The target was a thioesterase superfamily protein from Desulfovibrionaceae: MPEKYLEAVVHADQAVNPLLTTLGIEVLSAGEGQAVLRLPYDRKLLQGAGVVGGGVLATLADEAMAHAVLSTLNNGRVTATVDMSVRYLSPAGAGEDLRAEAVVIRRGSRVIFTRAEIVDSQGLAVASADASFLVSAKKDKA

The starting binder was a 113-residue nanobody: QVQLQESGGGLVQPGGSLRLSCAASGTILRLHLMGWYRQAPGKERELVASIGIAGSTIYAESVEGRFTISRDNVKNTLYLQMNSLKPEDTAMYYCRDGRTNSWGQGTQVTVSS

Folding the sequences together gives this model.
């Protein structure tokens, strides 16, 4: 049931997604095949050259697209990333809050295609991404 | 190939309003970060406003509260509503598709008495 998850995950003290908590990623909205996430500046996310690590940006994009997909799913459906392509366009330095916006661009029967953009507070594109997601029935824990 | 065509510029008195349009072809504006930039003579091009693929907007501090970016996904057109115009807003205004790094040719806005 993505509905209960999505209702919980938008709270600052959410406990339903520990990866987001670990990185400080906030889900601002998720609905109708769209999601907006925020990554507040955190010096612990800078790599050795003083910019946000590429793996962090990839995680932010993947989570944004996954939440966009979840927002289209009915009860009893789950999703997983099949592939993701990320283009790193500009560095994100110290002091920059980041926003990730994702949309579902096409839905097939079992595969959903998505796009994400990560921007800084000045409107500069930091990264862009495309991904596909597998949708399947949630299996009972037998 | 993306093509962007701005229109709606002109001469206007201080305090007046203009609405800029950017018609796009070869791309789908809904799926791209889109922005309006401006360049005054002798100055670098600067961001005025952007609108993201999920609809979030960002404005330069100097225009916040006076300008509104929007788009019409049916007409595939980006807009900039400019109210309470000041002489400092005088510039060539450009539409940009941030995903493809494509630019329009620009439309001139001149604010003078």
């Amino acid at each position: 049931m993505p509905e209960k998850y999505l209702e919980a995950v938008v709270h600052a003290d959410q406990a339903v997604n520990p990866l987001l908590t670990t990185l400080g990623i906030e889900v601002l909205s998720a609905g109708e095949g769209q999601a907006v996430l925020r990554l507040p500046y955190d010096r612990k996310l800078l790599q050795g050259a003083g910019v946000v690590g590429g793996g962090v940006l990839a995680t932010l994009a993947d989570e944004a697209m996954a939440h966009a997909v979840l927002s289209t799913l009915n009860n009893g459906r789950v999703t997983a990333t099949v592939d993701m392509s990320v283009r790193y366009l500009s560095p994100a330095g110290a002091g920059e809050d980041l926003r990730a916006e994702a949309v579902v661009i096409r839905r097939g029967s079992r595969v959903i295609f998505t796009r994400a953009e990560i921007v800084d507070s000045q409107g500069l594109a930091v990264a862009s991404a495309d991904a596909s997601f597998l949708v399947s029935a949630k299996k009972d824990k037998a | 190939q993306v093509q962007l065509q701005e229109s709606g510029g002109g001469l206007v008195q201080p305090g007046g309003s203009l609405r800029l349009s950017c018609a796009a072809s070869g791309t789908i504006l809904r799926l791209h970060l889109m922005g309006w930039y401006r360049q005054a003579p002798g100055k670098e091009r600067e961001l005025v406003a952007s609108i993201g693929i999920a609809g979030s907007t960002i404005y330069a501090e100097s225009v916040e509260g006076r300008f509104t970016i929007s788009r019409d996904n049916v007409k595939n057109t980006l807009y900039l509503q400019m109210n309470s115009l000041k002489p400092e807003d005088t510039a060539m205004y450009y539409c940009r598709d941030g995903r493809t790094n494509s630019w329009g040719q620009g439309t001139q806005v001149t604010v003078s008495s």

The site comprised target strands bearing Gln34 to Val36, Arg99 to Ile105 and Arg115 to Asp120, with adjoining loops, chiefly Ser121 to Ala125. Numbering is sequential along each chain and follows no antibody scheme. Every structure, and every gain, loss or lack of change in binding, was computed rather than measured.

In the starting nanobody, CDR2 residues Ile53, Ala54 and Ser56 made backbone hydrogen bonds to target Glu101, and Ile53 lay across two strands. In CDR1, Leu31 rested on target Ile105, while in CDR3 the binder's own Arg99 formed salt bridges with target Glu117 and Asp130. Each variant was built on and compared with the best design so far, the parent sequence.

The first variant combined L33V in CDR1 with G52Y and I58L in CDR2. Leu33 had rested on target Val119 and Ala125, Gly52 had grazed Glu101, and Ile58 had lain against Ser121 and Gly123. The set was predicted to be tolerated, with binding about unchanged, and was not kept. Tyr52 lay against target Arg99, Glu101 and Val119, and Val33 made a backbone hydrogen bond to Glu117, but Leu58 had no steady partner. New hydrogen bonds from CDR3 may have been offset by the loss of Ile53's bond to target Glu101 and of the salt bridge to Glu117.

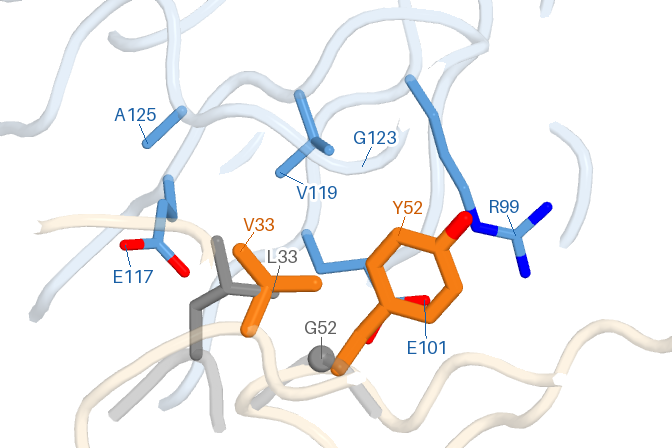
L33V and G52Y, with old side chains in gray, new ones in orange, and target residues including Arg99, Glu101, Glu117 and Val119 in blue. Dashes in these pictures mark polar contacts in a single prediction; the discussion ignores those that don't recur across predictions.

R30K, S50R and S56G came next. Arg30 and Ser50 had only brushed target Val104 and Gly123, respectively, whereas Ser56 had hydrogen-bonded to target Arg99 and Glu101. Computed binding went down sharply, and the complex could not be modelled with confidence. Losing the serine's bonds or crowding position 50 could have been responsible, but the mutations were not separated.

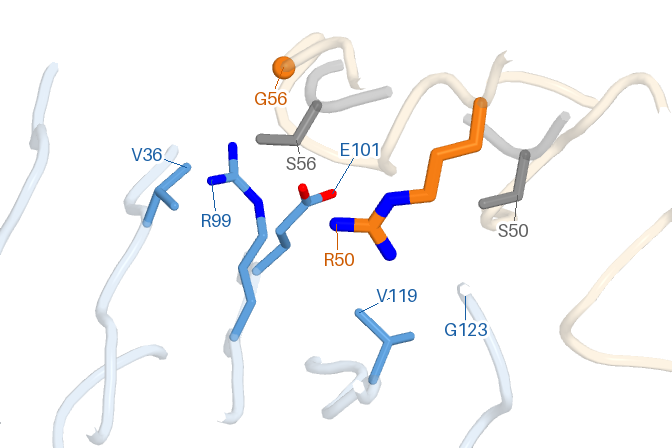
S56G and S50R with target Val36, Arg99, Glu101, Val119 and Gly123.

Another variant paired S56V with I58R, replacing the serine bonded to target Arg99 and Glu101 and the isoleucine beside Ser121 and Gly123. It was a better predicted binder and became the parent sequence. Val56 met target Val36 and kept the backbone bond to Glu101, while Arg58 hydrogen-bonded to the Ser121 backbone. Binder Leu33 also gained a backbone bond to target Glu117. Together these gains probably outweighed a lost salt bridge to Glu117 and the positive charge placed near target Arg99.

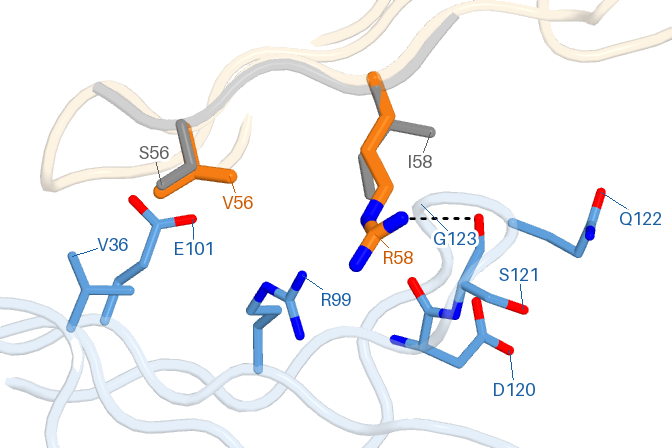
I58R and S56V with target Val36, Arg99, Glu101 and Asp120 to Gly123.

R99T replaced the CDR3 arginine, which had paired with target Asp130 and hydrogen-bonded to Ser128 while pressing against Arg115. The mutation was predicted to be advantageous and was carried forward. Thr99 sat against target Glu117 and hydrogen-bonded to it. A short, neutral side chain likely suited this patch of mixed charge because it supplied a polar contact without repelling Arg115.

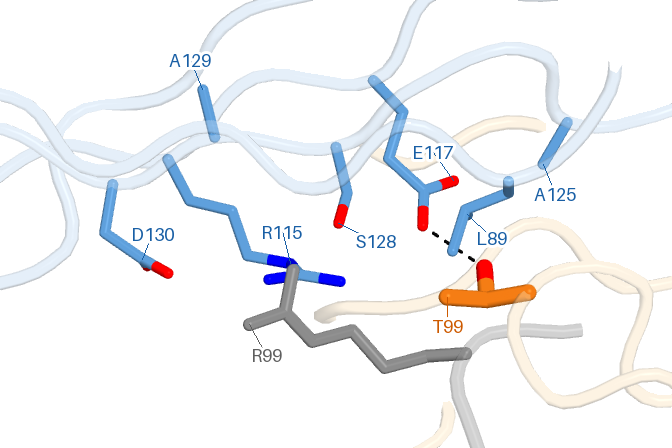
R99T with target Arg115, Glu117, Ser128 and Asp130.

G52A added a methyl group to a binder glycine that had made only glancing contact with target Glu101. It was predicted to be severely damaging. No reliable binding arrangement emerged. Glycine may have provided clearance, or a backbone shape, that let neighbouring Ile53 and Ala54 reach the target.

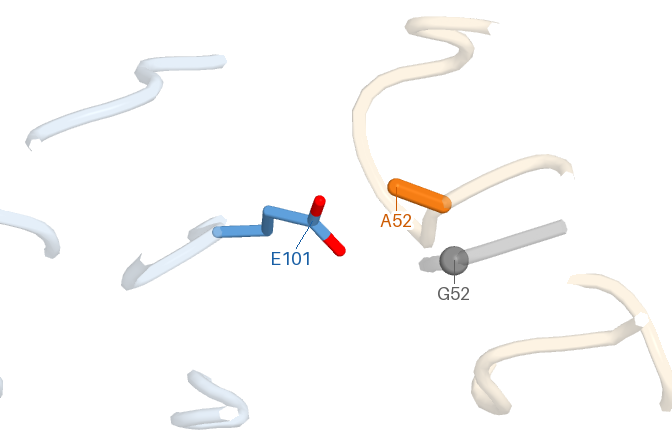
G52A beside target Glu101.

V56H put an imidazole ring in place of the valine, which in this parent sequence touched target Val36, Arg99 and Glu101. The variant was a much poorer predicted binder. His56 still met Val36 and Arg99, even hydrogen-bonding to the latter, but no longer lay against Glu101. The new bond apparently could not replace the fit of a compact, nonpolar side chain.

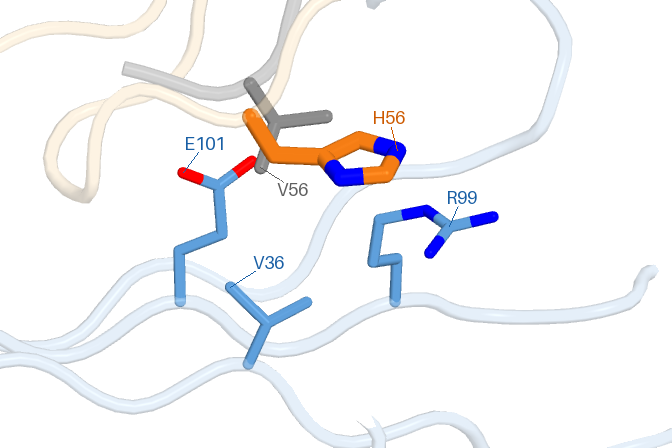
V56H with target Val36, Arg99 and Glu101.

L31P and V56T were tried together. Leu31 had by now settled against target Arg115, making a backbone hydrogen bond to it, and Val56 had sat among target Val36, Arg99 and Glu101. The pair was predicted to impair binding greatly. Pro31 kept the backbone bond and Thr56 hydrogen-bonded to Glu101, but both positions lost their packing. Binder Arg30 came up against the like-charged Arg115, and Leu33 lost its bond to target Glu117. Poorer packing and repulsion were plausible causes, with neither mutation isolated.

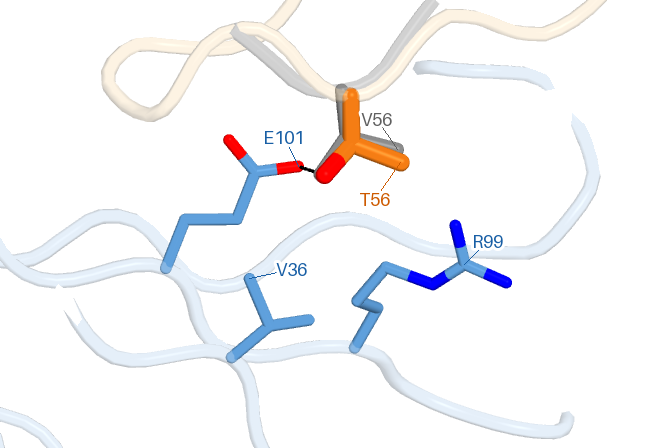
V56T with target Val36, Arg99 and Glu101.

G52Y was then made alone, at the glycine that skimmed target Glu101. Computed binding went down steeply, and the nanobody could not be placed reliably. The same tyrosine had been tolerated in the first variant, so its effect seemed to depend on its surroundings. The smaller Val33 there may have made room, although positions 56, 58 and 99 also differed.

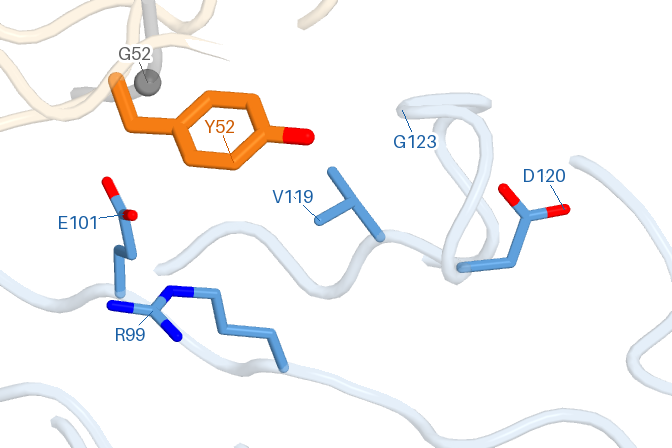
G52Y with target Arg99, Glu101, Val119, Asp120 and Gly123.

G52E introduced an acidic side chain at the same point of light contact with target Glu101. It was predicted to be highly damaging and yielded no trustworthy model of the complex. Beyond the difficulty of fitting a side chain into this parent sequence, the carboxylate may have been repelled by Glu101.

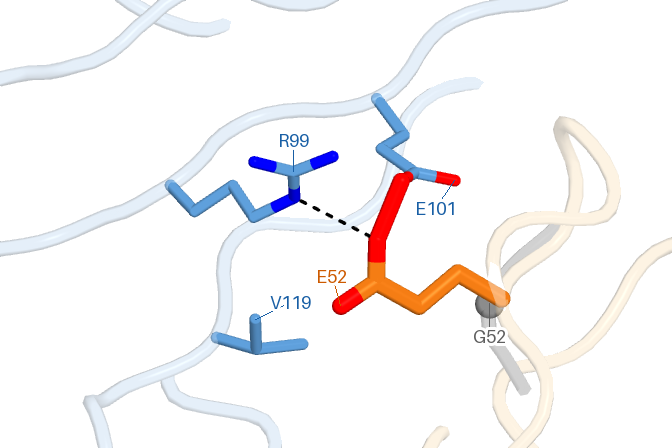
G52E with target Arg99, Glu101 and Val119.

G55N changed another CDR2 glycine that had scarcely reached target Glu101. This mutation was predicted to improve binding and joined the parent sequence. Asn55 made only faint contact with target Gln34 and Glu101, while framework Leu47 came to rest on target Gln122. The asparagine's own contacts did not explain the gain, though a small shift in how the nanobody sat might have contributed.

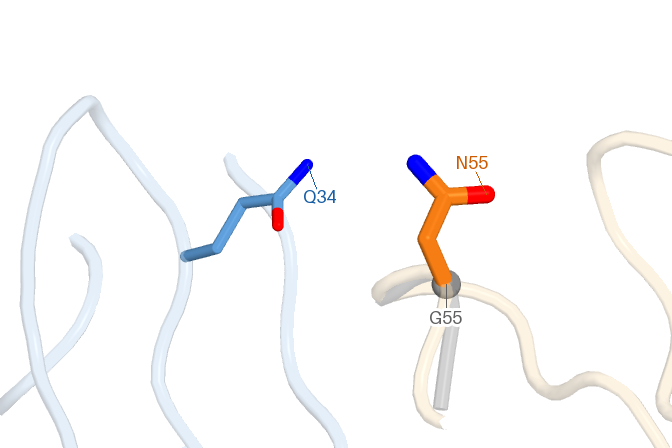
G55N beside target Gln34.

I28D, L33A and N101Y altered CDR1 and CDR3 at once. Ile28 had lacked a steady partner, Leu33 had touched target Val119, Gly123 and Leu124 besides bonding to Glu117, and binder Asn101 had rested on Leu124. Computed binding went up, and all three mutations were kept. Asp28 likewise found no steady partner, and Ala33 retained only the backbone bond to Glu117. Tyr101 lay on target Leu124 and hydrogen-bonded to the Ala125 backbone. Binder Arg58 renewed its hold on target Ser121, while Tyr37 lost a bond to the Gly123 backbone. The longer reach of Tyr101 may have helped, but the credit could not be divided.

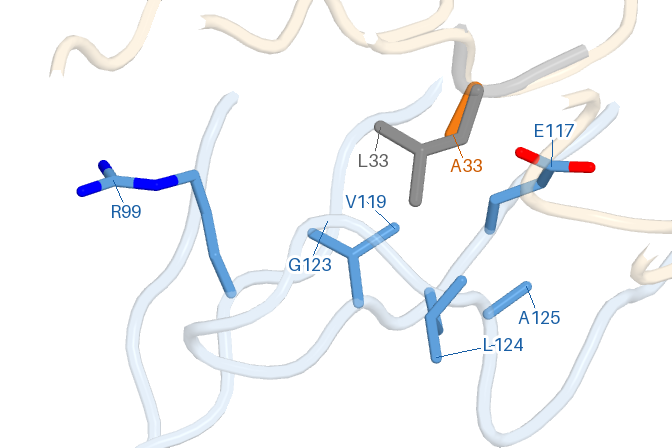
L33A with target Glu117, Val119, Gly123, Leu124 and Ala125.

R58Y removed an arginine that, despite lying near target Arg99, had leaned on Ser121 and hydrogen-bonded to the backbones of Asp120 and Ser121. The result was a far poorer predicted binder. Tyr58 hardly reached Ser121, binder Tyr37 lost a bond to the target's Gln122 backbone, and Tyr101 no longer lay on Leu124. Arginine's ability to donate hydrogen bonds to neighbouring carbonyls probably helped seat the binder along this loop.

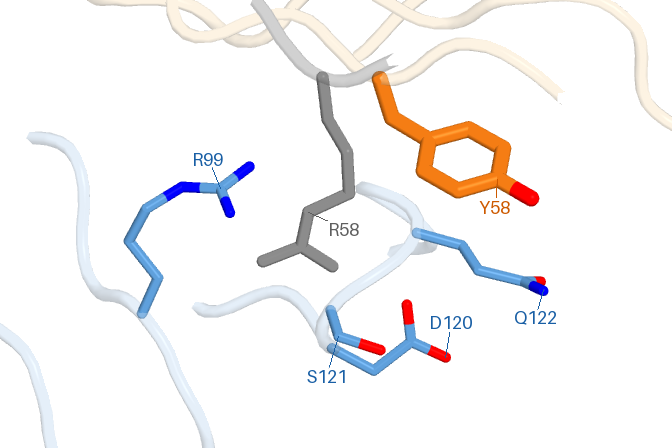
R58Y with target Arg99, Asp120, Ser121 and Gln122.

R96H shortened a CDR3 residue that had lain against target Leu124. It was predicted to impair binding severely. His96 still touched Leu124, so the contacts left the loss unexplained.

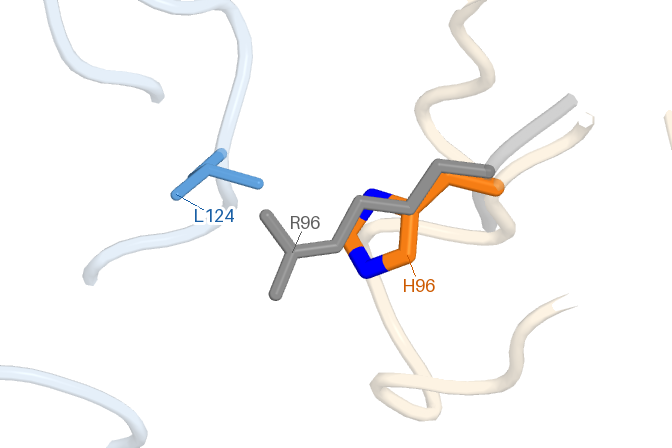
R96H beside target Leu124.

Y101M exchanged the binder tyrosine that had covered target Leu124 and bonded to the Ala125 backbone. Computed binding went down. Met101 preserved the Leu124 contact and binder Thr99 gained one with Ala125, but the hydrogen bond was gone. This suggested that tyrosine offered something beyond hydrophobic bulk, most likely its hydroxyl group.

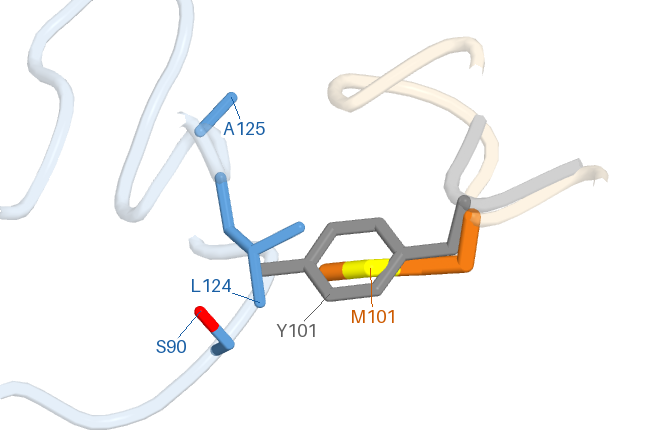
Y101M with target Ser90, Leu124 and Ala125.

A54D, V56L and R58Y were combined in CDR2. Ala54 had touched target Gln34 and Glu101, with a backbone bond to the latter; Val56 had met target Val36, Arg99 and Glu101; and Arg58 had held the Asp120 and Ser121 backbones. The combination was predicted to be very damaging, and no dependable complex was obtained. R58Y had been costly alone and might have sufficed, though an aspartate beside Glu101 or a bulkier residue at 56 could have added strain.

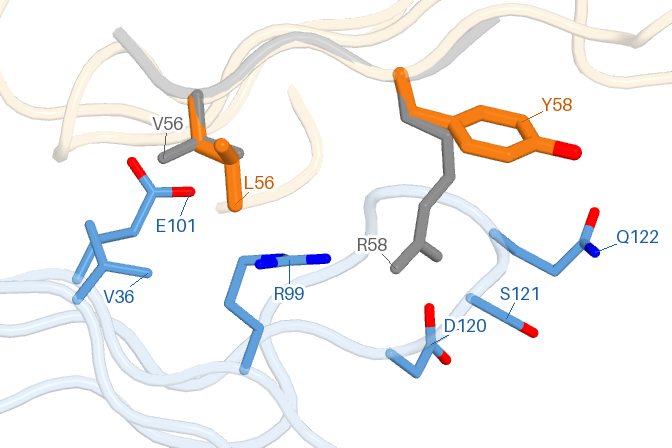
R58Y and V56L laid onto the parent sequence's pose, with target Val36, Arg99, Glu101 and Asp120 to Gln122.

H32Y enlarged a CDR1 residue at the fringe of target Arg115 and Glu117. This variant was a much poorer predicted binder. Tyr32 remained just as peripheral, but elsewhere binder Tyr37 and Gly98 lost their bonds to the target backbone at Gln122 and Ala125, and Arg96 came off Leu124. The larger ring may have acted indirectly, displacing parts of the binder that held this loop.

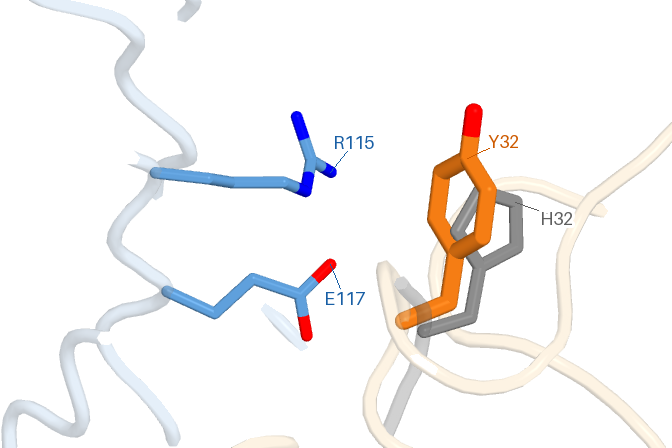
H32Y with target Arg115 and Glu117.

L31F, G52L and Y101S changed one residue in each CDR. Leu31 had rested on and bonded to target Arg115, Gly52 had grazed Glu101, and Tyr101 had engaged Leu124 and Ala125. Computed binding went down a long way, with no convincing placement of the nanobody. The earlier single mutations made the loss of Gly52 and Tyr101 likely contributors, while the effect of Phe31 remained unknown.

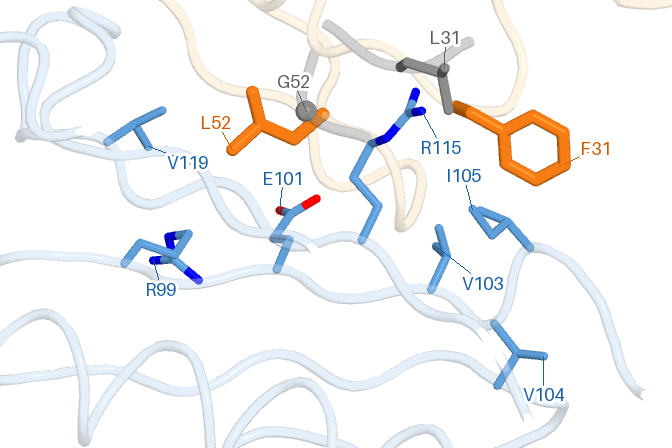
L31F and G52L with target Glu101, Val103, Ile105, Arg115 and Val119.

The best design overall, a far better predicted binder than the start, carried I28D, L33A, G55N, S56V, I58R, R99T and N101Y: QVQLQESGGGLVQPGGSLRLSCAASGTDLRLHAMGWYRQAPGKERELVASIGIANVTRYAESVEGRFTISRDNVKNTLYLQMNSLKPEDTAMYYCRDGTTYSWGQGTQVTVSS

Its interface was modelled with confidence. CDR1 and most of the CDR2 contacts lay on the target strands, while Arg58, the framework and much of CDR3 held the adjoining loop.

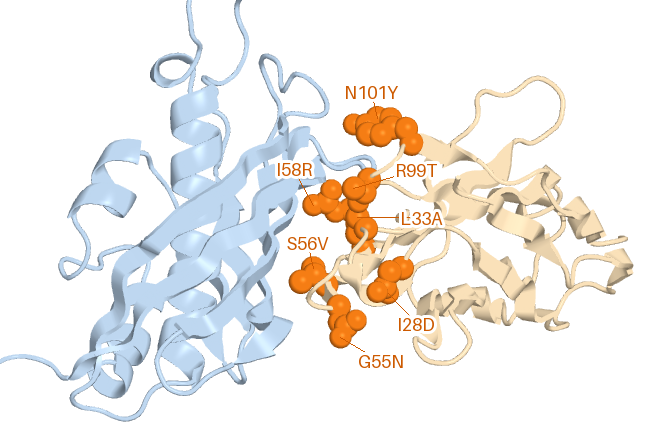
The whole final complex, with the target in pale blue, the binder in pale orange and side chains that differ from the start as orange spheres.

On the strands, the predictions favored backbone hydrogen bonds supported by nonpolar side chains. Binder Leu31 and Ala33 bonded to target Arg115 and Glu117, respectively, and Ile53 and Ala54 to Glu101, with Ile53 spanning Val103 and Arg115 to Glu117. Compact valine at binder position 56 suited the patch around target Val36, and small, neutral threonine at 99 was preferred to arginine. Asparagine was favored over glycine at 55 for unclear reasons.

Along target Asp120 to Ala125, the predictions favored hydrogen bonds to the backbone, supplied by binder Arg58, Tyr37, Gly98 and Tyr101. These came with packing by Leu47 on target Gln122 and by Arg96 and Tyr101 on Leu124.

The predictions disfavored histidine at binder positions 56 and 96, tyrosine at 32 and 58, and methionine at 101. They also favored keeping Gly52, whose replacement was tolerated only once, in the starting design alongside L33V and I58L. Gly52 and His32 hardly met the target, yet changing either alone sharply reduced predicted binding, so light contact was no sign that a position was free to vary.